# Shaping a nanobody for a charged site on a plant 14-3-3 protein

The site on the 14-3-3-like protein GF14 iota isoform X1, from Camelina sativa, posed a problem of mixed chemistry. Its helices carried arginines, lysines and glutamates alongside a tryptophan and smaller nonpolar side chains. A binder had to cover the greasy parts while leaving the nearby charges with either a partner or access to water.

Target sequence: MSSSGSDKERETFVYMTKLSEQAERYDEMVETMKKVARVNSELTVEERNRLSVGYKNVIRARRASWKIMSSIKQNEECKGNESNVKHIKGYRQKVEDELANICQDILKPH

Starting nanobody (VHH): QVQLVESGGGLVQAEGSLRLSCLVSGDPVDPLFIGWYRQAPGKQREFVARILDNGKIEYADSVRGRFTISKDNSKKTLYLQMGSLQPEDTAVYYCRLVGWLPYWGQGTQVTVSS

Modelled complex:
Amino acid sequence: MSSSGSDKERETFVYMTKLSEQAERYDEMVETMKKVARVNSELTVEERNRLSVGYKNVIRARRASWKIMSSIKQNEECKGNESNVKHIKGYRQKVEDELANICQDILKPH
Amino acid sequence: QVQLVESGGGLVQAEGSLRLSCLVSGDPVDPLFIGWYRQAPGKQREFVARILDNGKIEYADSVRGRFTISKDNSKKTLYLQMGSLQPEDTAVYYCRLVGWLPYWGQGTQVTVSS
């Protein structure tokens, strides 16, 4: 059965998510999978699983960043470096905001 | 799935004390922190206190020394002991858990009368 033009575009996006995953570019992986959903609103089981994998990796990276920032903050507090502590708090808050935005994406209707 | 249910809010006189509770149901996977936020009418929701995954406690400057956060893991309950309450502490207090996903409770009203 021959593909329509939108099927070929969709297949290209699916291939690009696989490349993004191999390159460990998970933010791009998730965004490209969203493009797949926009071409056709119904995702296959494999596609839903891949989107889930993408989101898990995006969240994992932000969680790791958050934990690193918290550890660095504690070290700078012990040293009395108040200016650095303020900078670290700001950066950690940016990561917290990113986590919140990612979770809003997950909860949106498909 | 995780649910957070706050209780213990109410009306209290200035300089009074109040203890809030937050019951955590479900299994929050790998929590980063659990804590309290509050929102006064017409203001943005603001951080109050939290306990990090390594047990370290953080307080907002406005409540340090007056409020004490604690938890009882056997009861799956987070507490906020609020002392020396002032009218400025009047707000809806929310429990927040950030695990793999972030969760909010529905809030409990605290009103401090002068």

All structures and outcomes here were computed, and none was measured in an experiment. Residues are numbered sequentially along each chain, without an antibody numbering scheme.

The starting nanobody reached the target with its CDR1, CDR2 and CDR3 loops. Each candidate was made from, and compared with, the current lead, meaning the best design up to that point.

## Candidate 1: F33Y

F33Y was predicted to be unfavorable for binding. The binder's Phe33, in CDR1, rested against target Trp66, and tyrosine did the same. The added hydroxyl found no steady partner on the target, but the contacts offered no clear explanation.

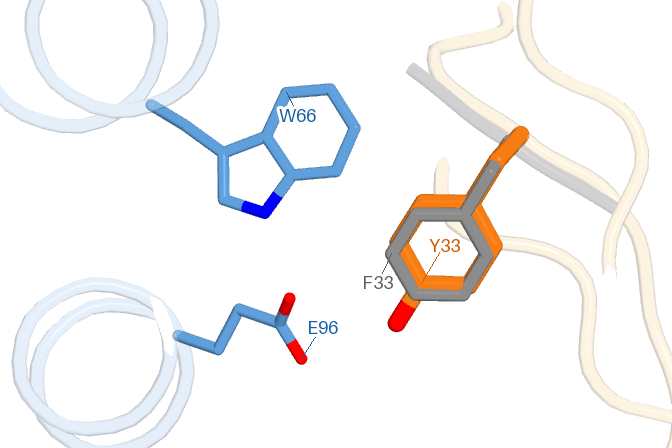
F33Y near target Trp66 and Glu96, with the old side chain in gray, the new one in orange and target residues in blue. These views use one predicted model apiece and draw its polar contacts as dashes; the text follows the consensus of the predictions, so the two can differ.

## Candidate 2: V98L

V98L improved predicted engagement of the target. In CDR3, Val98 had made no lasting contact, whereas the longer leucine just reached target Leu99. That nonpolar touch may have helped, although binder Asp30 lost its packing and salt bridge with target Arg63, and binder Trp100 left target Lys56. This candidate became the current lead.

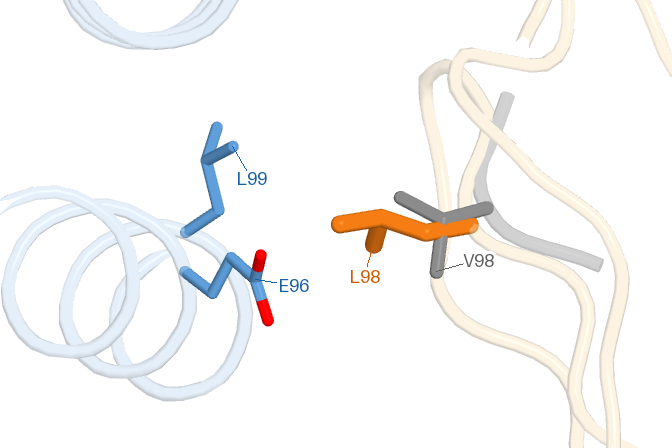
V98L beside target Glu96 and Leu99.

## Candidate 3: L32A

For L32A, predicted binding was sharply down. Leu32, in CDR1, had nestled against target Arg63, Trp66 and Lys67, and with alanine the binder could not be placed reliably. Arginine and lysine have hydrocarbon stems beneath their charged tips, and a methyl group was probably too small to cover those stems and the tryptophan ring.

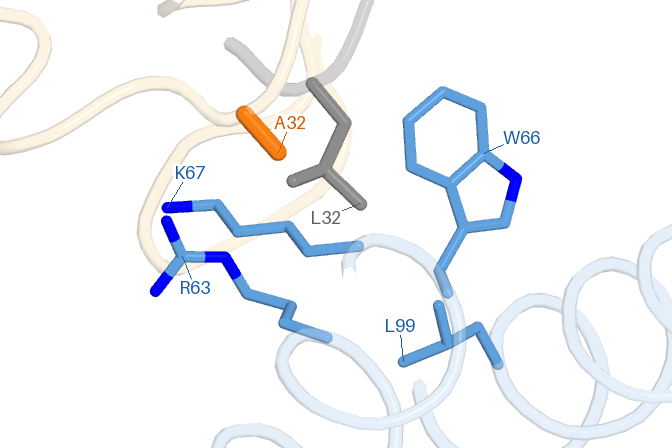
L32A with target Arg63, Trp66, Lys67 and Leu99.

## Candidate 4: R50D

The R50D variant was modelled to bind worse. Arg50, in CDR2, had formed a salt bridge with target Glu96 while sitting near the like charge of target Arg92. The short aspartate engaged neither. Contacts gained elsewhere, including a bridge from binder Arg96 to target Glu96, apparently did not compensate.

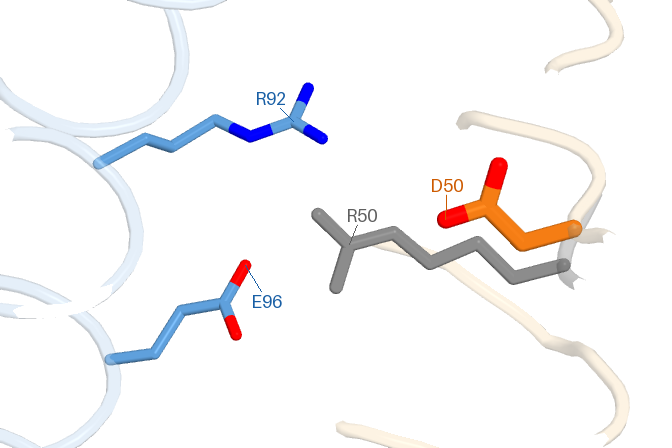
R50D near target Arg92 and Glu96.

## Candidate 5: L32F

L32F was expected to weaken binding greatly. Phenylalanine kept leucine's partners and added target Leu99, and new contacts formed with target Glu96 and Arg63. However, binder Phe33 left target Trp66, binder Lys56 lost its bridge to target Glu77, and binder Trp100 left target Arg60. The bulky ring seemed to fit only by disturbing the wider interface.

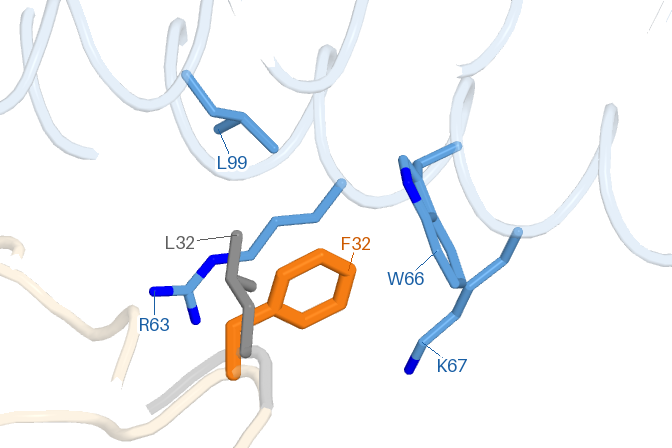
L32F with target Arg63, Trp66, Lys67 and Leu99, the old binder overlaid on the new pose.

## Candidate 6: W100E

W100E was strongly unfavorable in the prediction. The broad ring of Trp100, in CDR3, had lain across target Ile59, Arg60 and Arg63. Glutamate only grazed that isoleucine, and binder Leu101 lost its packing against target Cys103. An acid might look suited to those arginines, but this patch appeared to need nonpolar coverage more than an opposite charge.

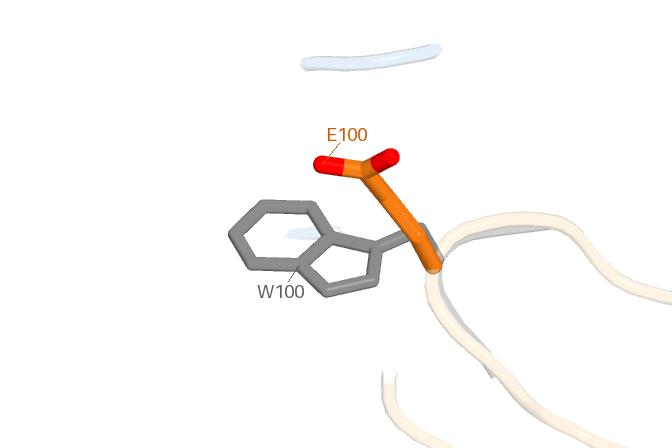
W100E with the old binder overlaid on the new pose and no target residue near enough to draw.

## Candidate 7: R50Y

R50Y greatly reduced computed engagement. Tyrosine removed the charge that had paired binder Arg50 with target Glu96, and no dependable arrangement of the complex emerged. A stiff, neutral ring was presumably a poor substitute for a flexible cation.

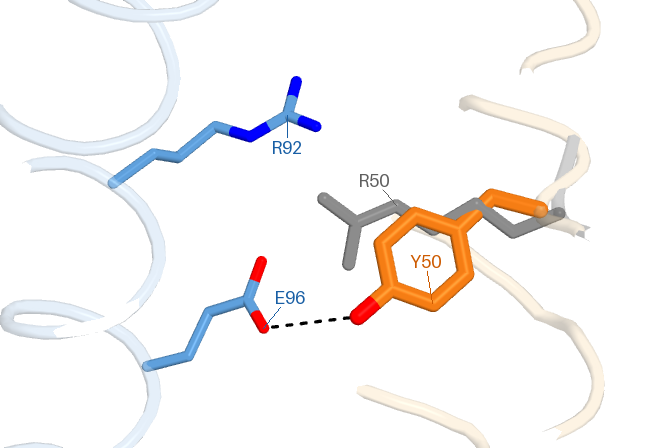
R50Y near target Arg92 and Glu96.

## Candidate 8: F33L

The call for F33L was a steep fall in predicted binding. Binder Phe33 had leaned on target Trp66, and with leucine the binder's placement became uncertain. Since leucine is also hydrophobic, the ring's size or flat face probably mattered.

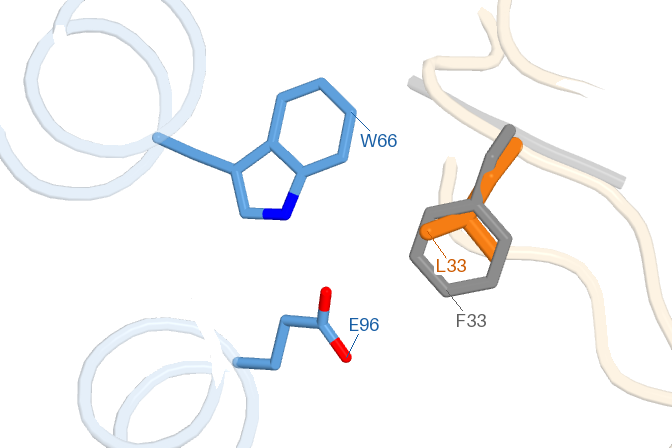
F33L beside target Trp66 and Glu96.

## Candidate 9: P102Y

With P102Y, the nanobody was predicted to bind less well. Pro102, in CDR3, had contacted target Cys103, and tyrosine extended that footprint to target Leu99 and Ala100. Binder Leu98 also settled against target Leu99. Meanwhile, binder Lys56 came near target Lys73, a possible repulsion that may have offset the extra packing.

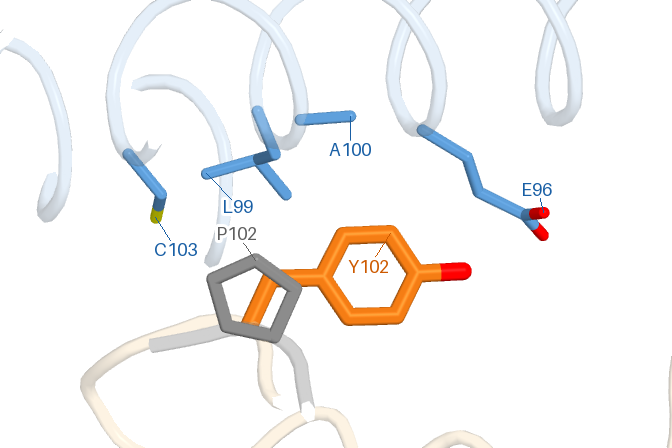
P102Y with target Glu96, Leu99, Ala100 and Cys103.

## Candidate 10: L32T

The prediction was that L32T weakened binding severely. With threonine replacing the leucine that had covered target Arg63, Trp66 and Lys67, no trustworthy pose was found. Smaller, larger and more polar replacements had all fared badly, suggesting a close match to leucine's shape.

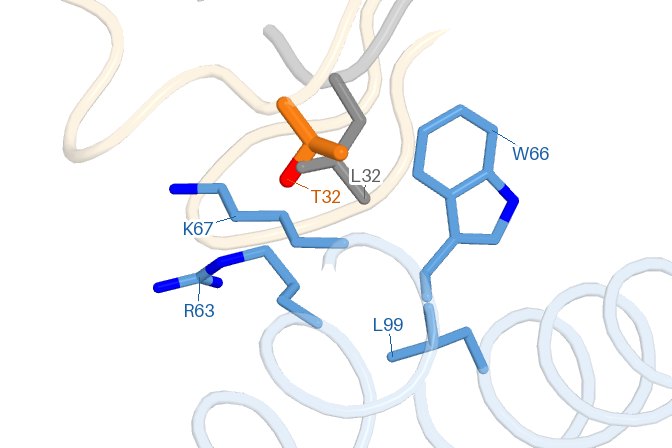
L32T with target Arg63, Trp66, Lys67 and Leu99.

## Candidate 11: F33Y

F33Y, now in a binder carrying Leu98, had essentially no predicted effect. Tyrosine kept the contact with target Trp66 and also touched and hydrogen-bonded to target Glu96. That glutamate gained binder Arg96 and Leu98 as partners but lost Arg50, while binder Lys56 lost target Glu77. These trades may have cancelled out. The contrast with candidate 1 showed how a change could depend on its background. The current lead kept Phe33.

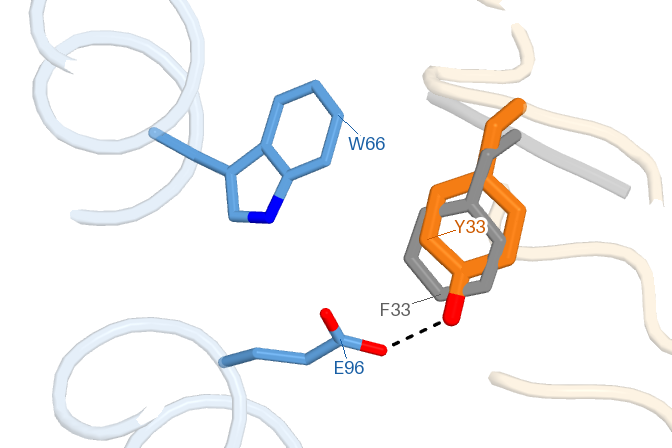
F33Y beside target Trp66 and Glu96.

## Candidate 12: P102D

P102D improved modelled engagement over the current lead. Aspartate retained proline's contact with target Cys103 and added target Ala100. Binder Leu98 pressed more fully against target Leu99, and binder Asp30 regained its bridge to target Arg63. The new acid formed no salt bridge with the target, so the benefit may have come from how the loop settled. The change was carried forward.

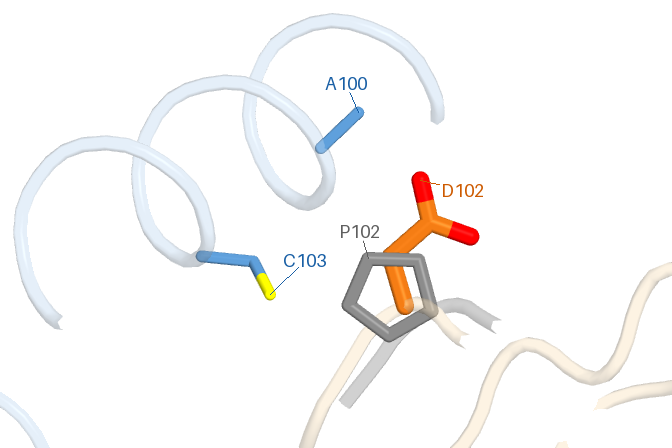
P102D next to target Ala100 and Cys103.

## Candidate 13: G99Q

Predicted binding was down for G99Q. Gly99, in CDR3, had hydrogen-bonded to target Arg63 through its backbone. Glutamine preserved that bond, but neighboring binder Leu98 lost its packing against target Leu99. Adding a side chain may have strained the loop.

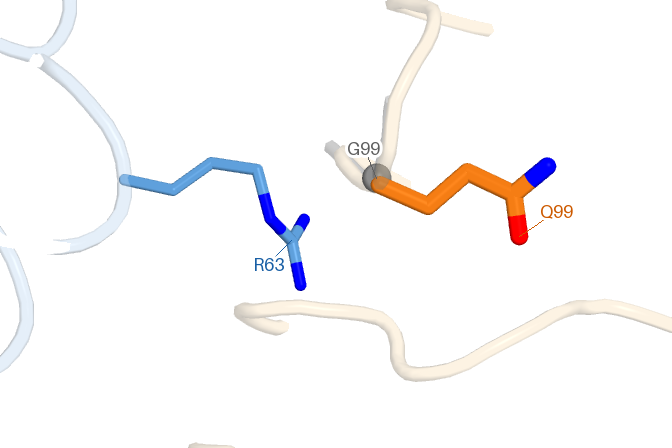
G99Q beside target Arg63.

## Candidate 14: L98I

The L98I variant was computed to bind worse. Binder Leu98 had sat against target Leu99, which isoleucine only brushed. Like the original valine, isoleucine branches close to the backbone, and leucine's more distant branch probably put its bulk in a more useful place.

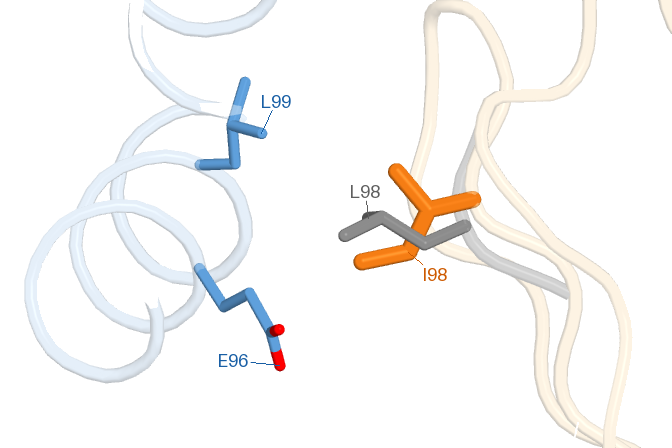
L98I near target Glu96 and Leu99.

## Candidate 15: L101G

L101G was expected to strengthen binding. In the current lead, Leu101 of CDR3 only skimmed target Cys103 and Ile106, and glycine kept a faint touch on the cysteine. Binder Trp100 regained target Lys56, although binder Asp30 lost its salt bridge. Shedding an underused side chain may have freed the loop to seat its tryptophan better. This candidate became the current lead.

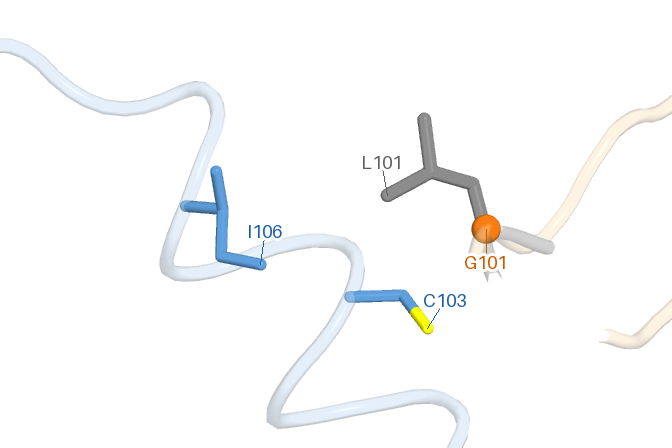
L101G with target Cys103 and Ile106.

## Candidate 16: R50E

R50E was unfavorable for predicted binding. The charge reversal swapped the relationships of binder Arg50: glutamate bridged to target Arg92 and sat near the like charge of target Glu96. Binder Glu58 also came close to target Glu77. The surroundings seemed to suit a positive residue better, even though either charge could find a partner.

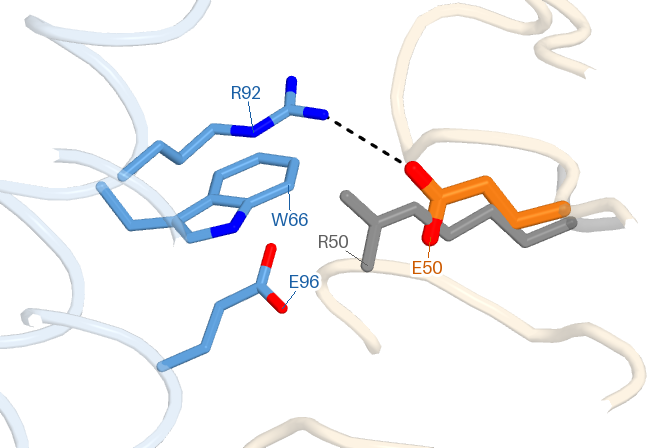
R50E with target Trp66, Arg92 and Glu96.

## Candidate 17: G99K

G99K reduced predicted engagement by a wide margin. The backbone bond to target Arg63 survived and binder Asp30 regained its salt bridge, but binder Trp100 lost target Lys56. Lysine may have both constrained the loop and brought unwelcome positive charge to a basic patch.

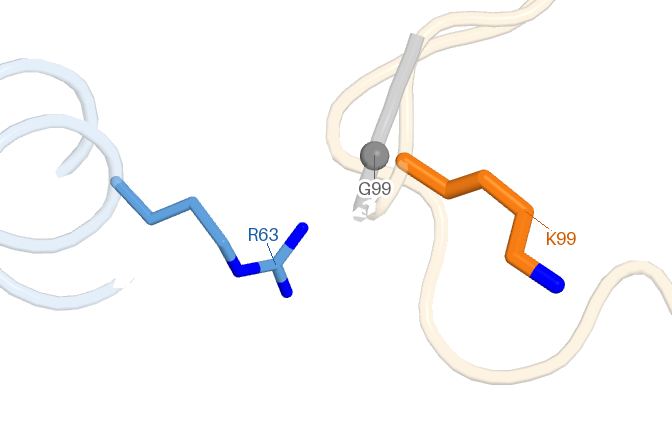
G99K beside target Arg63.

## Candidate 18: D53S

For D53S, computed binding was flat. Asp53, in CDR2, had bridged to target Lys67 in the starting design, but by now it only grazed that lysine and target Trp66. Serine made no persistent contact, while binder Asp30 recovered its bridge to target Arg63. There was apparently little to lose here, and the current lead kept Asp53.

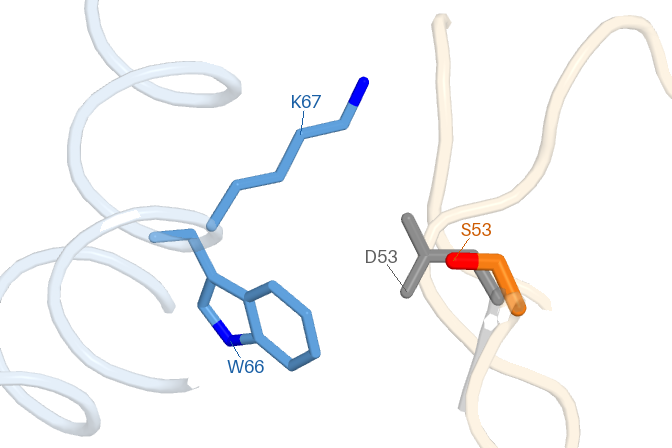
D53S near target Trp66 and Lys67.

## Candidate 19: G99A

The G99A variant was predicted to bind worse. Alanine kept the backbone bond to target Arg63, and binder Asp30 gained packing and a salt bridge there, but binder Leu98 slipped from target Leu99. Even a methyl group carried a cost, suggesting that the loop relied on glycine's small size or backbone freedom.

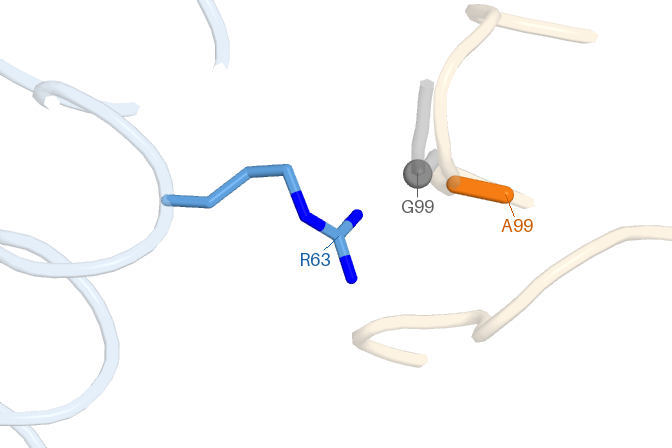
G99A beside target Arg63.

## The final design

The best design overall was candidate 15, carrying V98L+L101G+P102D. With all its changes in CDR3, it was predicted to bind far better than the starting nanobody, and its interface was modelled with confidence.

Final sequence: QVQLVESGGGLVQAEGSLRLSCLVSGDPVDPLFIGWYRQAPGKQREFVARILDNGKIEYADSVRGRFTISKDNSKKTLYLQMGSLQPEDTAVYYCRLLGWGDYWGQGTQVTVSS

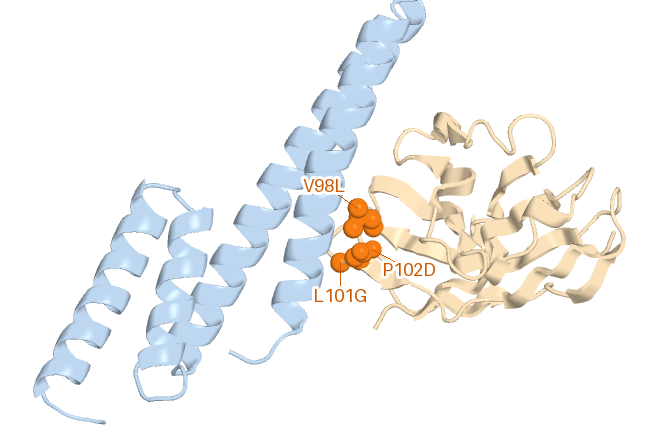
The whole final complex, with the target in pale blue, the binder in pale orange and the side chains changed by V98L+L101G+P102D as orange spheres.

## What this target wants from a binder

The predictions favored well-fitted nonpolar anchors: binder Leu32 against target Arg63, Trp66 and Lys67, an aromatic ring at binder position 33 against target Trp66, and binder Trp100 across target Lys56, Ile59, Arg60 and Arg63. Among the charges, they favored a long cation, binder Arg50, facing target Glu96. Binder Leu52, Lys56 and Glu58 also made contacts but were never varied. The salt bridge from binder Asp30 came and went without tracking the outcome.

Around the binder's tryptophan, the predictions preferred Leu98 reaching target Leu99, glycines at binder positions 99 and 101, and Asp102 beside target Ala100 and Cys103. They argued against resizing the binder's Leu32, removing the ring at 33 or 100, making 50 acidic or aromatic, adding a side chain at 99, or placing a bulky tyrosine at 102.